The site on this bacterial PqqD family protein asks a binder to cover exposed aromatic and aliphatic side chains while also satisfying the charges scattered among them. A loop rich in arginine and lysine forms one part of the surface, and acidic residues border hydrophobic patches elsewhere.

Target sequence: MATKEKINLLEVIPCRNEHIKAEQEGETIVLSFPRFKRSWMSRYLLPKGMSKDIHVRLEEHGTAVWNLIDGQRTVREIIEKLADHFQYEAGYESRVSTYLSQLQKDGFIKWIIIH

Starting design, a 63-residue minibinder with two helices: DEETFDEAEEQYERRVLRVLKAIARAPSDDPEARAALFRDLSELFRFYDAQLERITERLKFLR

Modelled complex:
Amino acid sequence: MATKEKINLLEVIPCRNEHIKAEQEGETIVLSFPRFKRSWMSRYLLPKGMSKDIHVRLEEHGTAVWNLIDGQRTVREIIEKLADHFQYEAGYESRVSTYLSQLQKDGFIKWIIIH
Amino acid sequence: DEETFDEAEEQYERRVLRVLKAIARAPSDDPEARAALFRDLSELFRFYDAQLERITERLKFLR
Repeated sequence: MATKEKINLLEVIPCRNEHIKAEQEGETIVLSFPRFKRSWMSRYLLPKGMSKDIHVRLEEHGTAVWNLIDGQRTVREIIEKLADHFQYEAGYESRVSTYLSQLQKDGFIKWIIIH
Repeated sequence: DEETFDEAEEQYERRVLRVLKAIARAPSDDPEARAALFRDLSELFRFYDAQLERITERLKFLR
């Protein structure tokens, strides 16, 4: 039945994909990942002078979320730990879950599903 | 709806391979045909890089 794919997103466990590197630089995280996953494209199609890695500095909210993505916390636990960071602002929970879902859709994180 | 990183890279790979095949078949004595195909490669990369820029903006928590 098509409803079998309806997962309670609060109970999944986000995990960073292996090709994503994260370094704390001051108060924010900088993410790094290859522009091309396939080495032949990096070798032959990368314009001269262009880095093979993309670097993205996250802002304070993204940094707070990424610091909690450890492959052990559920989405629910991540949201709960962010309550003080967002000062309990109405709607922060859906903003966090939407962000995590977008990260998964784009291949920056994956879901670990227990059970 | 929005293209993912994997979809953008797959589309780029497919289009690049088609242009590279055309370059391999281009007459060796027609420099204008070859130049046009190399411009096509540059345009494909600029399009892909723009897609990557949009995808990486989604890494930022903006809302």

All structures and changes in binding described here were computed, and none was measured experimentally.

At the start, binder helix 1 lay along the target's K37, R38, W40 and M41. Helix 2 crossed the target's F33, V56 and F108 and ended in a short tail near its R95.

## Candidate 1: E13S/L59A

E13S/L59A left predicted affinity about the same. Serine gave up the salt bridge to target R38 and the contact with W40. Alanine no longer reached target L31, F33 or V56, but kept F108 and the backbone hydrogen bond to Y99. New contacts around the binder's tail may have compensated. The starting design was retained.

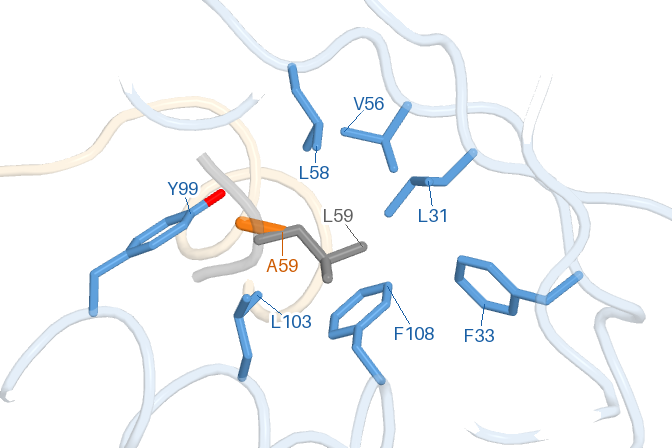
Binder L59A near target F33, V56, Y99 and F108, with the old side chain gray, the new one orange and target residues blue. Dashes in these pictures mark polar contacts in a single prediction; the description keeps to bonds found in a majority of the models.

## Candidate 2: K60R/F61R

K60R/F61R made a better predicted binder. Where K60 had only grazed the target, R60 lay against V56 and held E59 through a salt bridge and a backbone hydrogen bond. R61 also met target E59, leaving the patch around H61, F86 and Y99 that phenylalanine had occupied, while binder L62 picked up H61 and F86. The pair probably helped by adding charge pairing while keeping that patch covered. This became the best design so far.

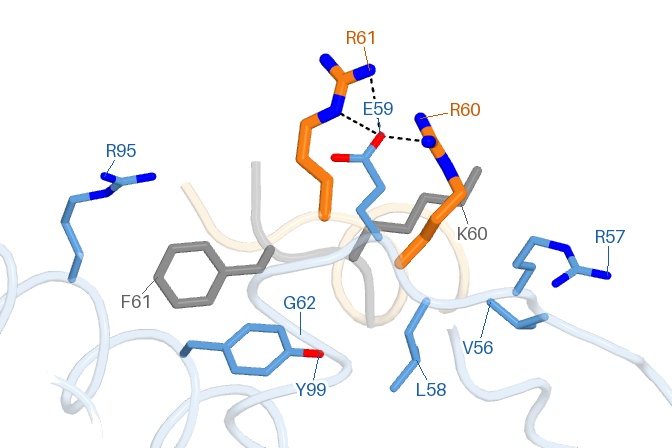
Binder K60R/F61R with target V56, E59, R95 and Y99.

## Candidate 3: E2D

E2D was predicted to be harmless, but offered no gain and was not kept. Neither acid made a lasting target contact from the binder's N-terminal loop, so shortening the side chain had little to disturb.

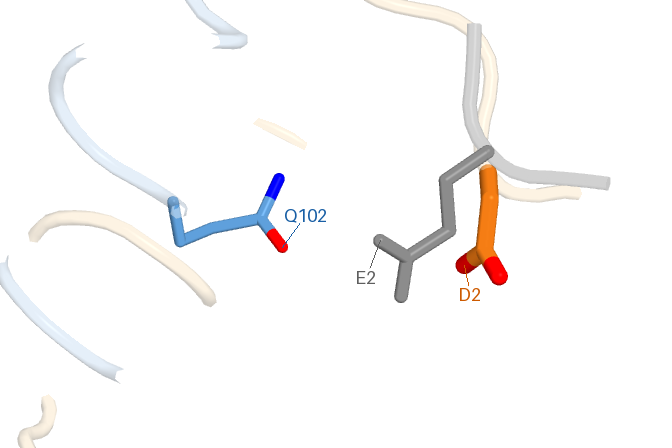
Binder E2D with target Q102.

## Candidate 4: R60Q/R61K

With R60Q/R61K, predicted affinity decreased. Glutamine preserved the contact with target V56 and the backbone hydrogen bond to E59, but a neutral amide could not form the salt bridge. Lysine touched target E59 as arginine had, making the lost charge at binder position 60 the likelier cause.

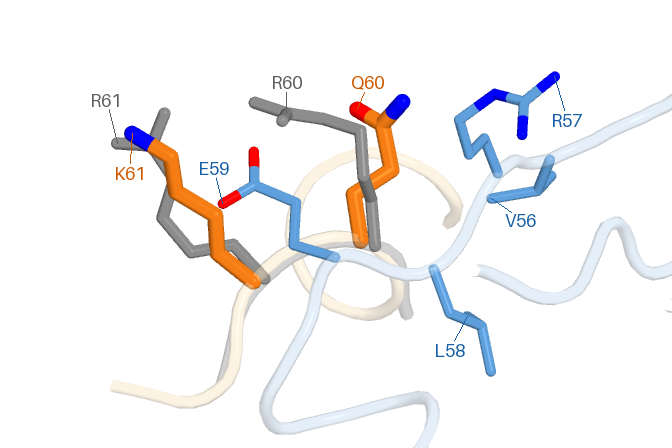
Binder R60Q/R61K beside target V56, R57, L58 and E59.

## Candidate 5: L59H

L59H produced a far poorer predicted binder. Leucine had nestled among target L31, F33, V56, L58 and F108. Of these, histidine kept only F108, lying instead toward Q102 and L103 and hydrogen bonding to D106. The polar ring apparently suited this hydrophobic cluster badly, despite its new bond.

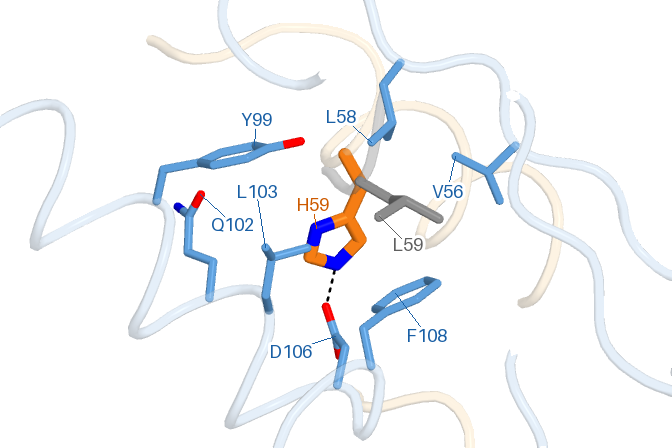
Binder L59H among target V56, Q102, L103, D106 and F108.

## Candidate 6: R60D

By the model, R60D made the design less likely to bind. Aspartate hydrogen bonded to the backbone of target E59, but placed a negative charge close to that residue's carboxylate. Exchanging a salt bridge for repulsion plausibly explained the decline.

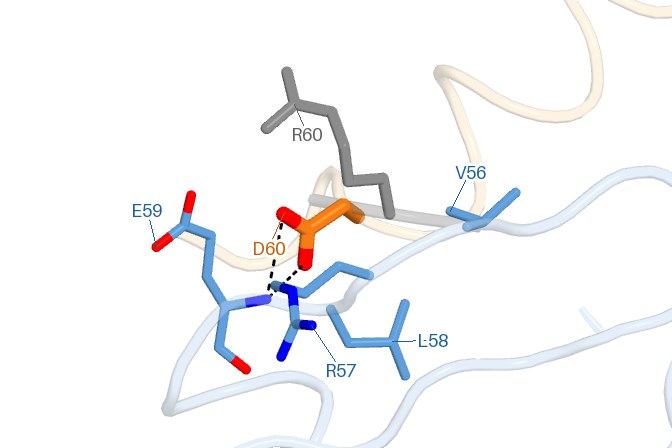
Binder R60D beside target L58 and E59.

## Candidate 7: R61K

R61K alone made no appreciable difference to predicted affinity and was not adopted. Either basic side chain could rest against target E59 from the binder's tail. This strengthened the case that R60Q had been responsible for the decrease in candidate 4.

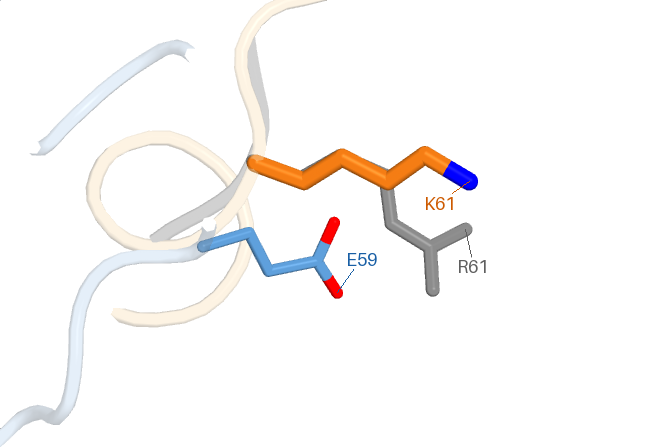
Binder R61K next to target E59.

## Candidate 8: F45H/R60T

Predicted affinity decreased sharply with F45H/R60T. On helix 2, histidine retained target P47 and M50 but lost R35 and F36, and the salt bridge from binder D49 to target R35 disappeared too. Threonine hydrogen bonded to the target backbone at R57 and E59 but offered no charge to pair with E59. Both regions were disturbed, so neither replacement could be blamed alone.

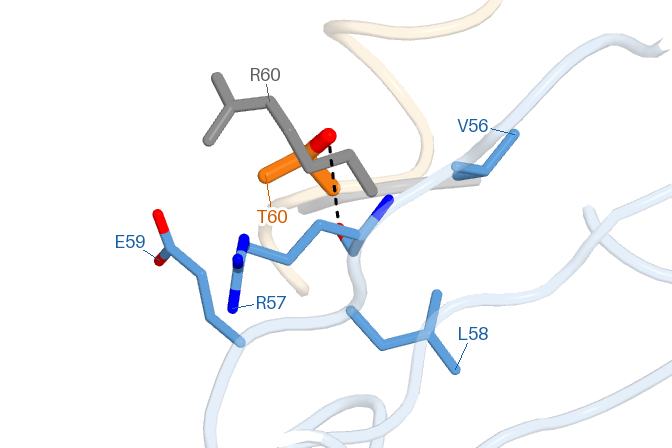
Binder R60T beside target V56, R57 and E59.

## Candidate 9: E2Q

E2Q was predicted to be harmful. Neither residue held a steady contact with the target. Far along the chain, binder L59 exchanged target F33 for L103, and binder R60 lost target V56, but the contacts did not explain how removing this charge mattered.

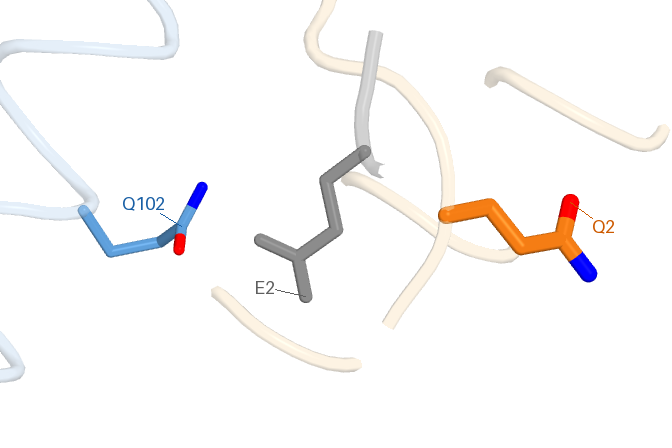
Binder E2Q with target Q102.

## Candidate 10: R58W

R58W gave a poorer predicted binder. Tryptophan still leaned on target Q102 from helix 2, but could not reproduce arginine's salt bridge to D106. The bridge between binder R60 and target E59 also went, suggesting that aromatic bulk was a poor substitute for charge pairing here.

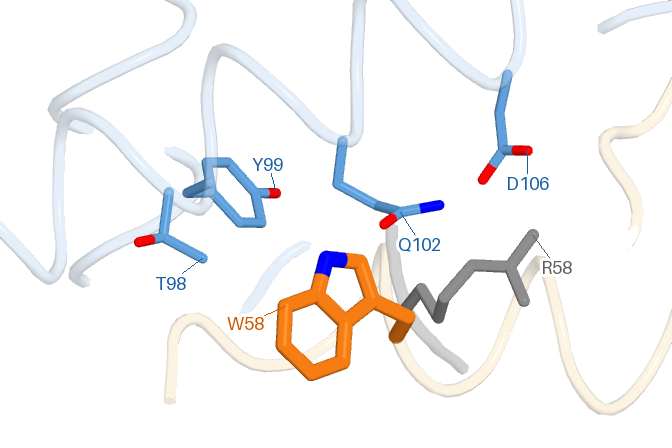
Binder R58W near target Y99, Q102 and D106.

## Candidate 11: E9K

E9K left the design much less likely to bind, by the model. The helix 1 glutamate had hydrogen bonded to the backbone of target K37 and R38. Lysine bonded to the backbone of P34 instead, while binder D6 lost its bridge to target K37 and binder Y12 lost target M41 and L45. Binder E10 gained salt bridges to the basic loop, but a positive charge facing that loop probably unsettled the helix's fit.

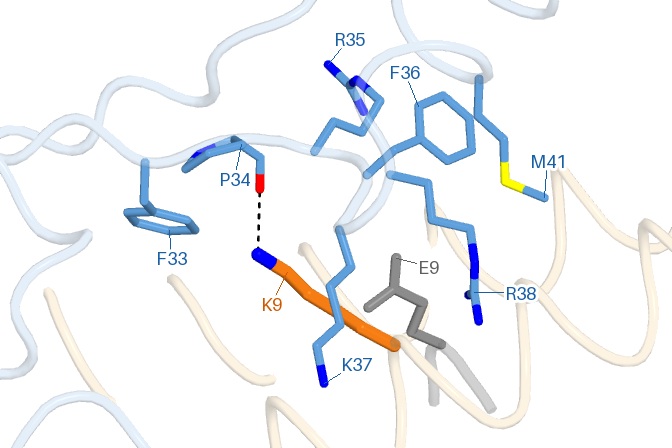
Binder E9K against target P34, K37, R38 and M41.

## Candidate 12: F5L

F5L decreased predicted affinity. At the start of helix 1, leucine kept target F33 and added D106 and F108. However, binder I55 lost target F108, and binder L59 shifted from target L31 and F33 toward Q102 and L103. The local gain seemed to come at the expense of helix 2.

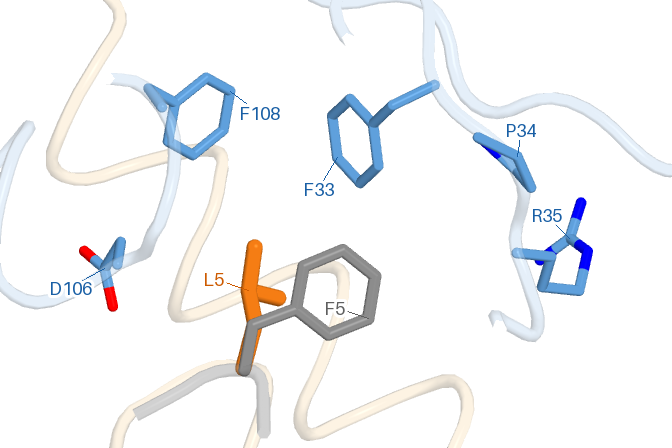
Binder F5L near target F33, D106 and F108.

## Candidate 13: I55L

The I55L design was a poorer predicted binder. Isoleucine had rested on target D106 and F108, whereas leucine found no stable partner, and binder L59 lost target L31, F33 and V56. Since these side chains are isomers, the position of the branch probably mattered to the fit.

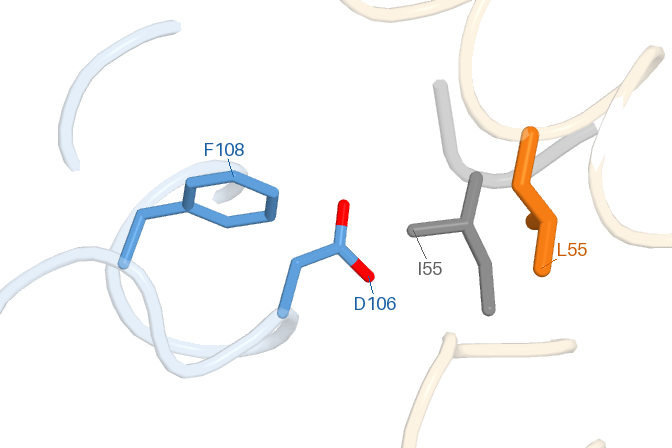
Binder I55L with target D106 and F108.

## Candidate 14: F5N/F45L

F5N/F45L left predicted affinity essentially unchanged. Asparagine traded target F33 for contact with D106 and a hydrogen bond to the K105 backbone. The binder's new leucine met target L45 in place of R35, F36, P47 and M50. Fresh contacts from binder E13 and L20 to target W40 may have offset the losses. Neither replacement was carried forward.

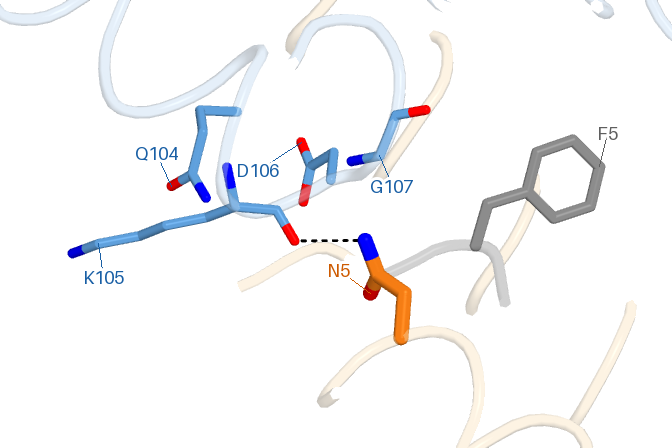
Binder F5N near target K105 and D106, with the old binder superimposed on the new pose.

## Candidate 15: L59A

L59A increased predicted affinity. Alanine kept target F108 and the backbone hydrogen bond to Y99 while releasing L31, F33, V56 and L58. Elsewhere, binder F5 gained a backbone hydrogen bond with target K105, binder E9 a salt bridge with target K37, and binder L52 a contact with target R35. The small side chain may have let the helices settle differently.

In candidate 1 this replacement had come with E13S and without K60R/F61R, and either difference could have hidden its benefit. L59A/K60R/F61R became the best design so far.

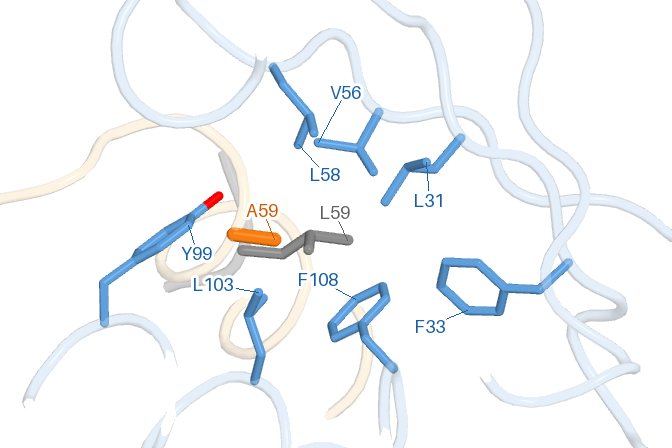
Binder L59A among target L31, F33, V56, Y99 and F108.

## Candidate 16: T4G/L62F

T4G/L62F was predicted to be neutral and was not kept. Binder position 4 only brushed the target before and after. In the tail, phenylalanine reached the same target residues as leucine, H61, F86, R95, V96 and Y99, so the larger ring brought no new partner.

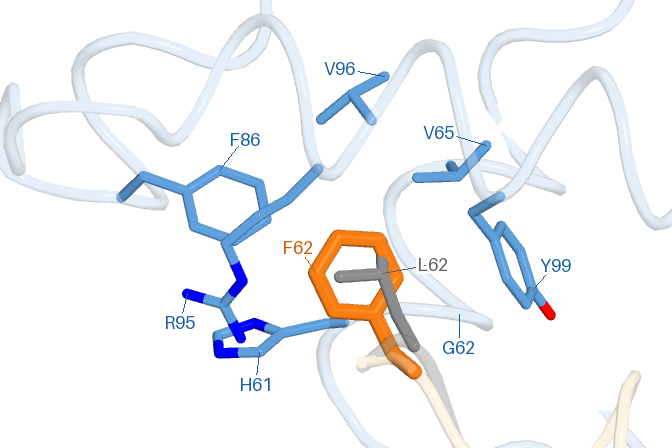
Binder L62F against target H61, F86, R95, V96 and Y99.

## Candidate 17: L62F/R63N

L62F/R63N made binding less likely, by the model. Phenylalanine again covered leucine's patch, but the terminal asparagine lost the backbone hydrogen bond to target R95. A looser tail may have contributed, as may the loss of the bonds from binder F5 and E9 to target K105 and K37.

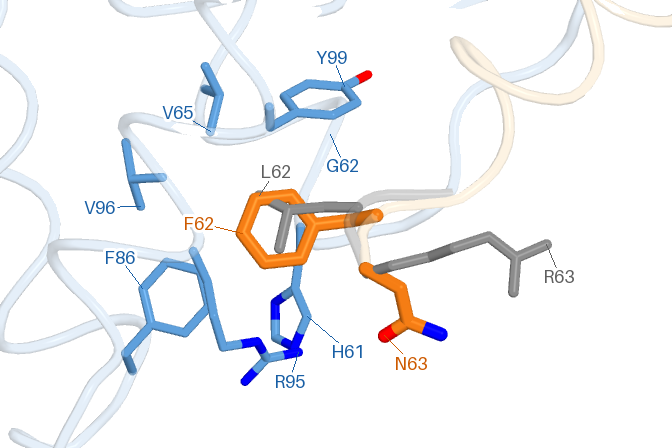
Binder L62F/R63N near target H61, F86, R95 and Y99.

## Candidate 18: E13L/V16A

Predicted affinity fell with E13L/V16A, both on helix 1. Leucine touched target W40 and M41 but surrendered the salt bridge to R38, and alanine scarcely reached target L45. Binder L17 also lost target W40. Because candidate 1 had tolerated losing the same bridge, the thinner hydrophobic contact may have mattered, though neither replacement was tested alone.

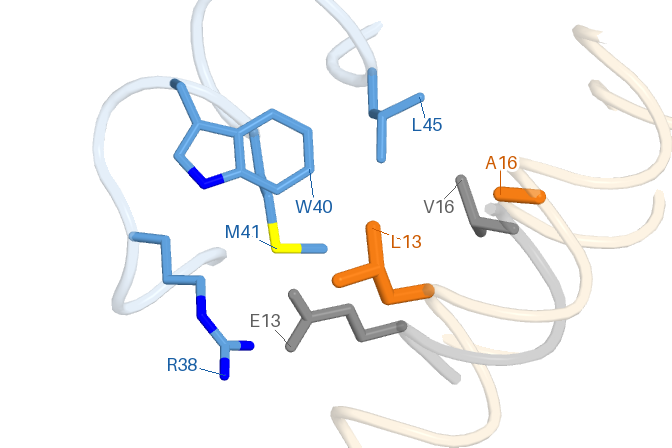
Binder E13L/V16A beside target R38, W40, M41 and L45.

## Candidate 19: R63N

On its own, R63N left predicted affinity about level and was not adopted. The hydrogen bond to target R95 survived, as a backbone interaction can when the side chain changes. The decrease in candidate 17 therefore seemed to depend on combining it with L62F.

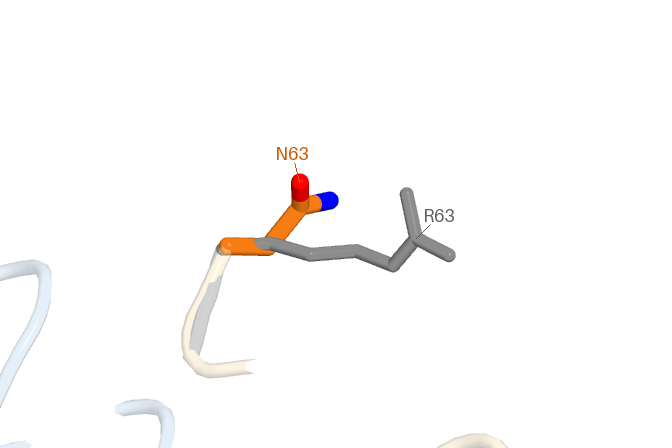
Binder R63N, with no target residue near enough to be drawn.

## The final design

The best design overall carried L59A/K60R/F61R. It was a far better predicted binder than the start, and its interface was modelled with confidence.

Final sequence: DEETFDEAEEQYERRVLRVLKAIARAPSDDPEARAALFRDLSELFRFYDAQLERITERARRLR

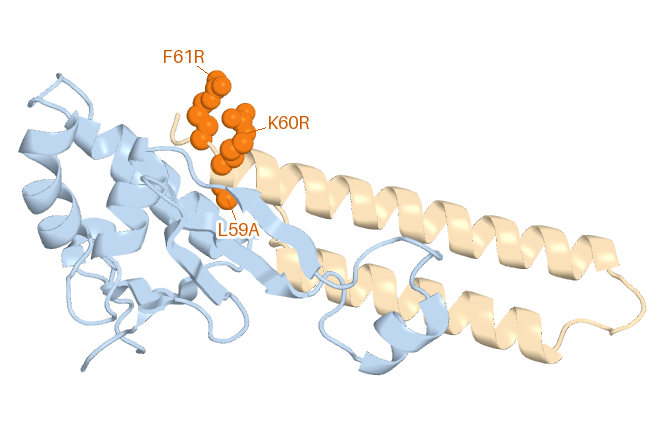
The final complex, with the target pale blue, the binder pale orange and the side chains changed from the start as orange spheres.

## What this target wants from a binder

The predictions favored matching each charged region locally. Binder acids D6, E9, E13 and D49 faced the target's basic R35, K37 and R38. At the end of helix 2 and in the tail, binder R58 paired with target D106, and binder R60 and R61 with target E59, with lysine also tolerated at position 61.

Hydrophobic contact came from binder Y12, V16, L17 and L20 over target F36, W40, M41 and L45, and from F45, Y48, L52 and I55 along binder helix 2. Near target F108, shape appeared to count for more than bulk: isoleucine was preferred to leucine at binder position 55, and alanine to leucine at 59. Binder position 62 suited a hydrophobic side chain on the patch around target F86 and Y99, and leucine was enough.

The predictions argued against lysine at binder position 9, histidine at 59, leucine at 5, glutamine at 2, and removing the positive charge at 58 or 60. They also disfavored E13L/V16A and L62F/R63N, the latter a warning against assuming that replacements tolerated in separate designs can be combined.